User: How does an antibody grip a surface that mixes acidic side chains, exposed backbone and small hydrophobic patches? My target is the biotin carboxyl carrier protein subunit of acetyl-CoA carboxylase from Gammaproteobacteria.

Target: MPREIRSVVTGTVYQIEVAAGEQVKLGADLIILESMKMEIPIVAETDGTVIEVYCNEGDSVIEGQVLLMVDPD

Starting Fv: VH: EVQLVQSGAEVKKPGASVKVSCKASGYKFTIYSLHWVRQAPGQGLEWIGGIFVRTGETIYRRKFQGRVTMTADTSTSTVYMELSSLRSEDTAVYYCARLKGGSFSYWGQGTLVTVSS VL: DVQVTQSPSSLSASVGDRVTITCRSSQSINADIFLNSLSWYLHKPGKAPQLLIYEASNRASGVPDRFSGSGSGTDFTLTISSLQPEDFATYYCMQKLNNIATFGQGTKVEIK

Computed backbone of the complex, before any changes:
Amino acid sequence: MPREIRSVVTGTVYQIEVAAGEQVKLGADLIILESMKMEIPIVAETDGTVIEVYCNEGDSVIEGQVLLMVDPD
Amino acid sequence: EVQLVQSGAEVKKPGASVKVSCKASGYKFTIYSLHWVRQAPGQGLEWIGGIFVRTGETIYRRKFQGRVTMTADTSTSTVYMELSSLRSEDTAVYYCARLKGGSFSYWGQGTLVTVSS
Amino acid sequence: DVQVTQSPSSLSASVGDRVTITCRSSQSINADIFLNSLSWYLHKPGKAPQLLIYEASNRASGVPDRFSGSGSGTDFTLTISSLQPEDFATYYCMQKLNNIATFGQGTKVEIK
């Protein structure tokens, strides 16, 4: 069942480390956020496939905002 | 600034093939899929298919299966759409577009393909 | 296959009019909220299509607030609250379901 991956902070999307269609493993960096001059990685909580990316690098995001969709293995 | 720049207009005879390019800039090329949409004269927008740039995986509208091939070249940040066995009804403006969050926010300028004897 | 039907196919209106365009899908978006999206586009001859509304009701960046979207399930509406001269164009809805994008047939908005 596909799952939304959400921002844990209000901040800026610094880097997107994955691509639509890509396989990812537990613990892989998905997106690096910047908040209060700190880099905050959002990591994969399961093995799975990235279905779709919802943000751009440089976007402002709020806590709880959807960043990407992943389909767990 | 995200930009999608397409190759120029083409004139082809029936039965030939055409290959249209779409060069992306202003973002990490592999993150998003790229799609092709066309509009024939007097007709609406018609989705042709898309390509997952990093994996090379494609998905095509059923009516184009067997006639369309989409490819990507990550070294030049360019996707291509090749349409074979051209007919007069393939005369259209062909657009590439980037998919993000289920919608197409960035589009190429369009490429007119004319198929005439 | 998902079918998407717009109504009307064309309409004539004057500057300042309120315009409503509907989009009906053969398959409900509410049944697949994770992989499904409805968006609206404006298209003028000689220009690329422009995204107006994404996820049924959100205005894209730079789109004037006279444009609004609503609806759920199989029925969706684009509203232009006060039509401006630059709004005479053809409008399309699009449903994305399971990696397949389907456009409506379009609604041409013409000056009366």

Model: It must cover the nonpolar patches while giving the polar groups it buries new partners in place of water. Every structure and outcome here is computed, not measured. Numbering runs sequentially along each chain, not by an antibody scheme, and binder residues are marked VH or VL.

User: VH Lys28, in CDR-H1, lies against target Glu57 and forms a salt bridge with it. Before I order arginine in place of Lys28, does it hurt binding?

Model: No, it is predicted to help greatly, and this mutant becomes the best design so far. Arginine keeps the Glu57 contacts and adds a hydrogen bond to the backbone of target Ile16, while VH Tyr32 gains one to target Asn56. The broad guanidinium group probably serves two partners more easily than lysine's amine.

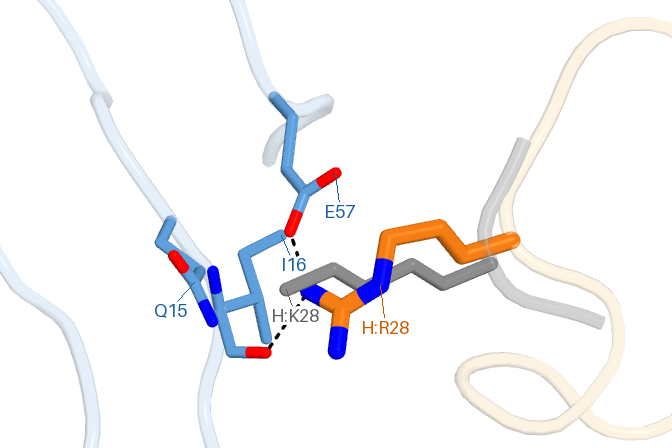
Arginine (orange) in place of VH Lys28 (gray), with target Gln15, Ile16 and Glu57 (blue). In every panel, a dashed line is a polar contact in that particular model; only those that persist from model to model count as bonds in the text.

User: VH Phe52, in CDR-H2, covers target Ala20 and Gly21. What is the expected effect of glutamine in its place?

Model: It is expected to diminish binding sharply. The mutant has no reliable modelled pose, so its contacts are unknown. A flat ring plausibly fits over these small residues better than a flexible amide.

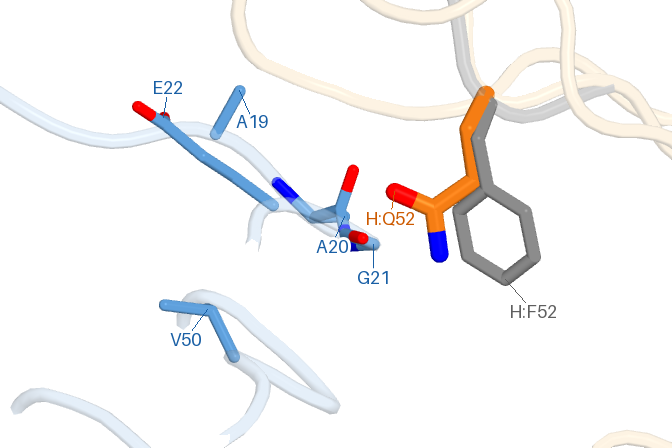
Glutamine in place of VH Phe52, overlaid on the earlier pose, with target Ala20 and Gly21.

User: VH Arg28 links target Glu57 and the Ile16 backbone. Is histidine in its place a downgrade from the best design so far?

Model: Yes, a large predicted downgrade, and the antibody cannot be placed with confidence. Shorter and mostly uncharged, histidine likely misses the salt bridge that both lysine and arginine make.

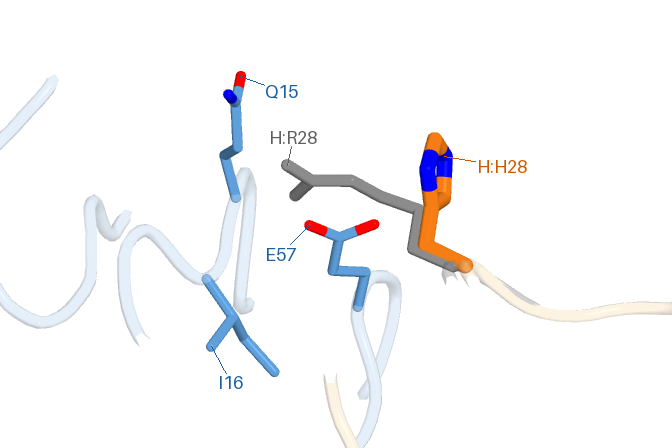
Histidine in place of VH Arg28, overlaid on the earlier pose, with target Ile16 and Glu57.

User: VH Arg98, in CDR-H3, hydrogen-bonds to target Asn56. Would you keep or drop leucine in its place?

Model: Drop it; predicted binding suffers badly. No trustworthy pose emerges, but leucine's side chain cannot make that hydrogen bond, which may be part of the cost.

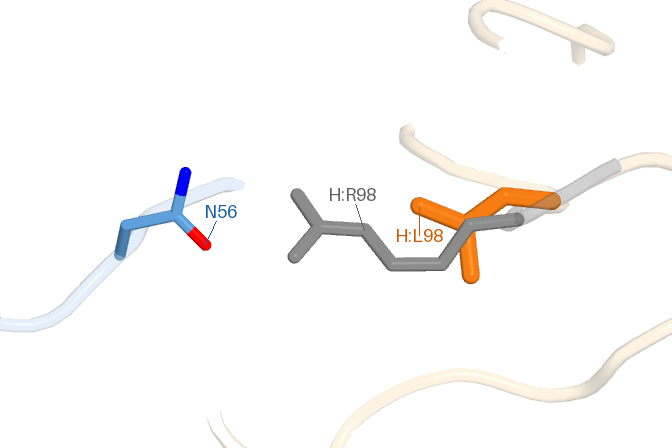
Leucine in place of VH Arg98, with target Asn56.

User: VH Tyr32, in CDR-H1, rests on target Val53 and hydrogen-bonds to Asn56 and the Cys55 backbone. Before I order leucine in its place, does it hurt?

Model: Yes, computed binding suffers greatly, and the bound arrangement is uncertain. Leucine is hydrophobic but presumably lacks the reach and hydroxyl needed here.

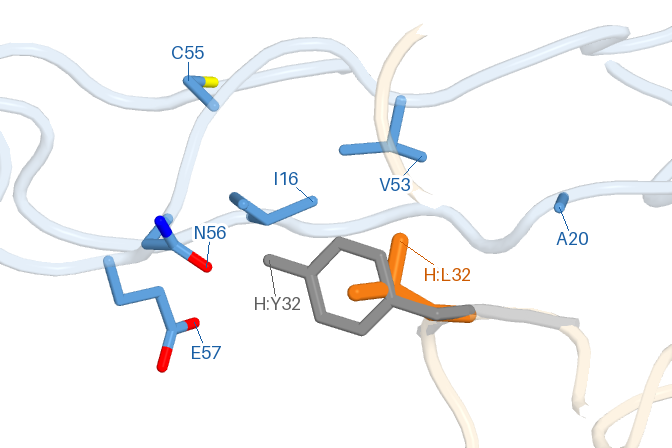
Leucine in place of VH Tyr32, overlaid on the earlier pose, with target Val53, Cys55 and Asn56.

User: VH Gly101, in CDR-H3, shares a backbone-to-backbone hydrogen bond with target Val53. What should I report for isoleucine in its place?

Model: Expect much weaker binding. The backbone bonds to target Glu52 instead, and isoleucine meets Tyr54, while VH Lys100 loses its packing against target Tyr54, Cys55 and Asn56. The added bulk seems to keep the loop from lying close to the target strand.

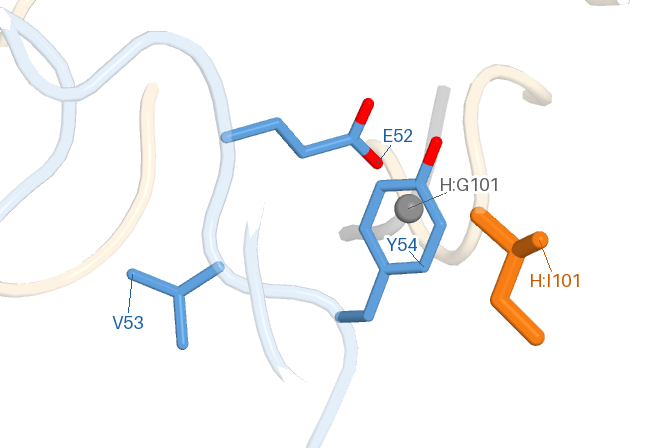
Isoleucine in place of VH Gly101, with target Glu52, Val53 and Tyr54.

User: Next door, VH Lys100 stretches along target Tyr54, Cys55 and Asn56. Is threonine in its place a downgrade?

Model: No, a predicted upgrade, carried forward with VH Arg28. Threonine packs against only Tyr54, so the contacts alone do not explain the gain. Its compact, branched side chain may cost less to hold still.

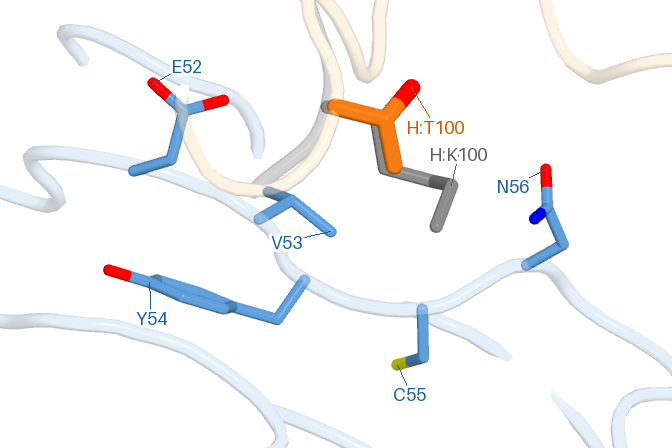
Threonine in place of VH Lys100, with target Tyr54, Cys55 and Asn56.

User: VH Tyr32 now contacts target Val53 and bonds to the Cys55 backbone. Keep or drop tryptophan in its place?

Model: Drop it; modelled binding falls steeply. Tryptophan spreads over target Ile16, Val53 and Asn56, and VL Ile33 picks up target Pro2, but the Cys55 bond disappears. Since leucine also fares poorly, tyrosine's hydroxyl probably matters more than extra packing.

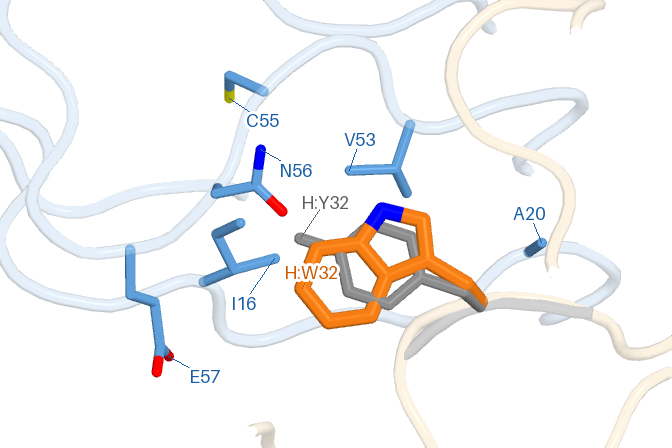
Tryptophan in place of VH Tyr32, with target Ile16, Val53, Cys55 and Asn56.

User: VL Asn99, in CDR-L3, has no lasting contact with the target. If I order leucine in its place, does binding suffer?

Model: No, it is predicted to improve, and the mutation joins the best design so far. Leucine just grazes target Ile51. Pairing two nonpolar side chains may help, though so light a touch is an incomplete explanation.

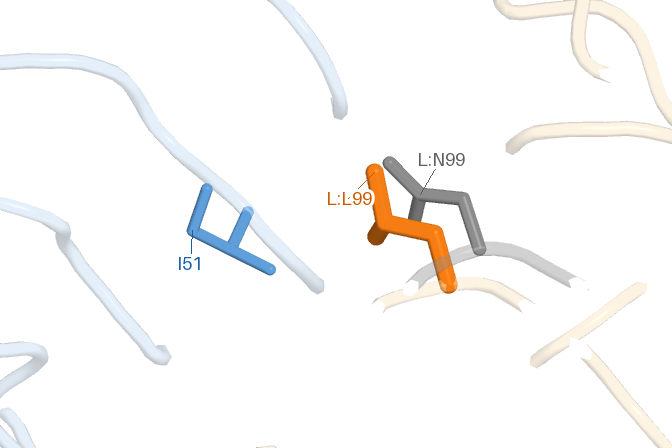
Leucine in place of VL Asn99, with target Ile51.

User: Given that brush with target Ile51, what is the expected effect of valine in place of VL Leu99?

Model: It is expected to diminish binding. Like asparagine, valine makes no consistent contact, suggesting that this position needs reach as well as hydrophobicity.

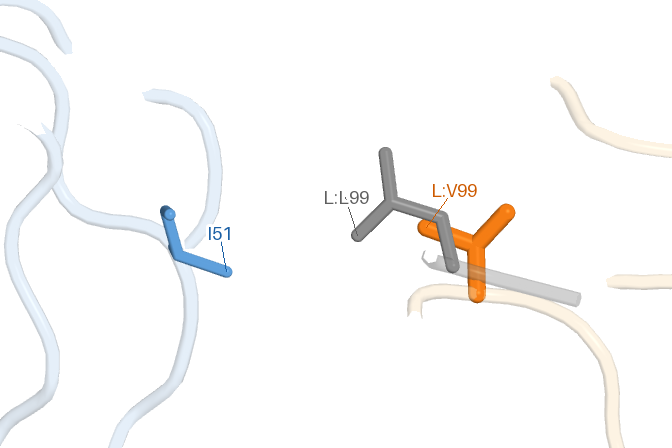
Valine in place of VL Leu99, with target Ile51.

User: VH Thr100 sits against target Tyr54. Should alanine in its place count as a downgrade?

Model: Yes, a large one in the predictions. Alanine only skims target Glu52 and Val53, and VL Leu35 loses contact with target Ile51. A methyl group is probably too small to supply the Tyr54 packing that threonine and lysine both provide.

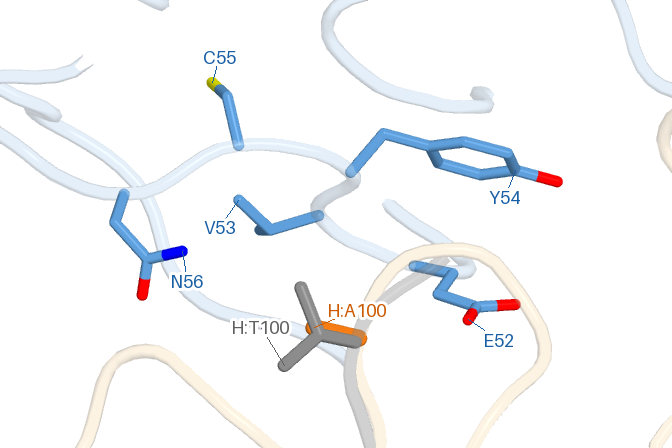
Alanine in place of VH Thr100, with target Glu52, Val53 and Tyr54.

User: VL Phe34, in CDR-L1, nestles against target Pro2, Glu4 and Met69. Would you keep tyrosine in its place?

Model: Either way; predicted binding hardly shifts, so phenylalanine stays. Tyrosine retains only Pro2, and VL Leu35 lets go of target Ile51. Those lost contacts may contribute little.

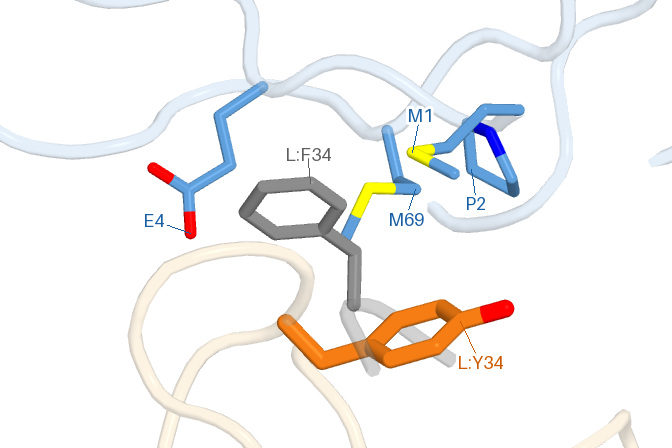
Tyrosine in place of VL Phe34, with target Pro2, Glu4 and Met69.

User: Its neighbor VL Ile33 has no stable target contact. Before tyrosine in its place goes on the order sheet, does it hurt?

Model: No, it is predicted to be essentially neutral, and isoleucine stays. Tyrosine reaches target Pro2, while VL Leu35 trades target Ile51 for Glu4. This loop appears to accept several packing arrangements.

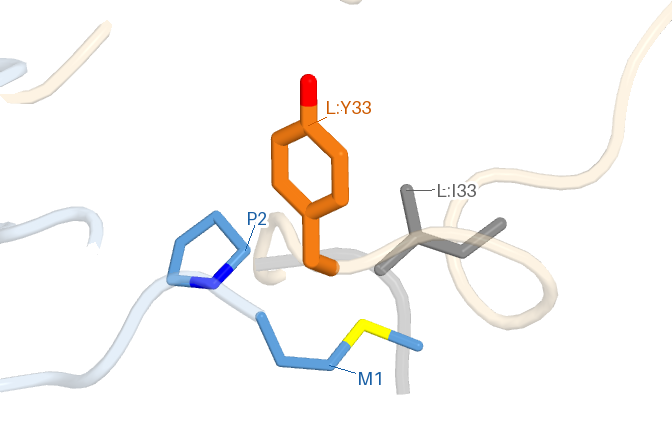
Tyrosine in place of VL Ile33, with target Met1 and Pro2.

User: VH Gly101 still pairs with the target Val53 backbone. With VH Thr100 and VL Leu99 present, what should I expect from isoleucine in its place?

Model: It is again expected to diminish binding greatly. Isoleucine makes the same backbone bond to target Glu52 and leans on Tyr54, and VH Tyr32 regains its bond to target Asn56. Losing the Val53 pairing is common to both backgrounds and is a likely cause.

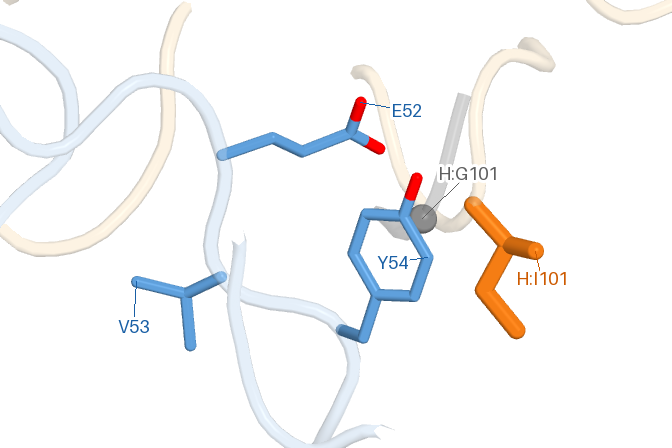
Isoleucine in place of VH Gly101, with target Glu52, Val53 and Tyr54.

User: VH Thr55, in CDR-H2, lightly touches target Gly21 and Glu22. Is lysine in its place a downgrade?

Model: Yes, a severe predicted downgrade. Lysine brushes target Gly21 and Gln23 and forms no salt bridge with Glu22. These faint contacts do not explain the size of the loss.

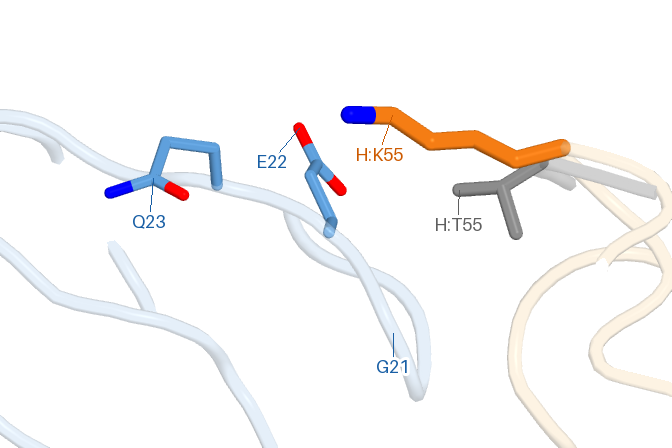
Lysine in place of VH Thr55, with target Gly21, Glu22 and Gln23.

User: Which design is best overall, and what does this target want?

Model: The best has arginine in place of VH Lys28, threonine in place of VH Lys100 and leucine in place of VL Asn99. It is predicted to bind far better than the start, with a confidently modelled interface.

Its sequence: VH: EVQLVQSGAEVKKPGASVKVSCKASGYRFTIYSLHWVRQAPGQGLEWIGGIFVRTGETIYRRKFQGRVTMTADTSTSTVYMELSSLRSEDTAVYYCARLTGGSFSYWGQGTLVTVSS VL: DVQVTQSPSSLSASVGDRVTITCRSSQSINADIFLNSLSWYLHKPGKAPQLLIYEASNRASGVPDRFSGSGSGTDFTLTISSLQPEDFATYYCMQKLNLIATFGQGTKVEIK

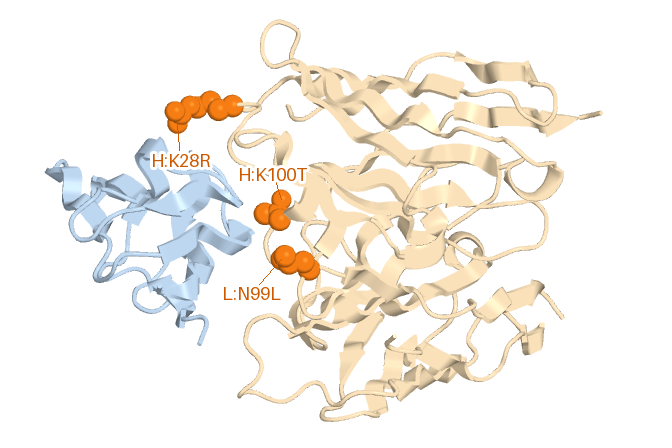
The final complex, with the target pale blue, the binder pale orange and side chains that differ from the start as orange spheres.

The predictions favor positive charges that reach the target's glutamates: VH Arg28 at Glu57 and, though never varied here, VH Arg54 at Glu22 and VL Lys96 at Glu52. They also favor hydrogen bonds to the target backbone from VH Arg28, Tyr32 and Gly101, and to target Asn56 from VH Arg98. For packing, they prefer a flat ring at VH 52, a compact threonine at VH 100 and leucine's nonpolar reach at VL 99, while VL 33 and 34 each tolerate tyrosine.

They argue against bulk at VH 101, losing the tyrosine at VH 32, removing the charge at VH 28 or 98, shortening VH Thr100 or VL Leu99, and adding lysine at VH 55 merely because a glutamate lies nearby.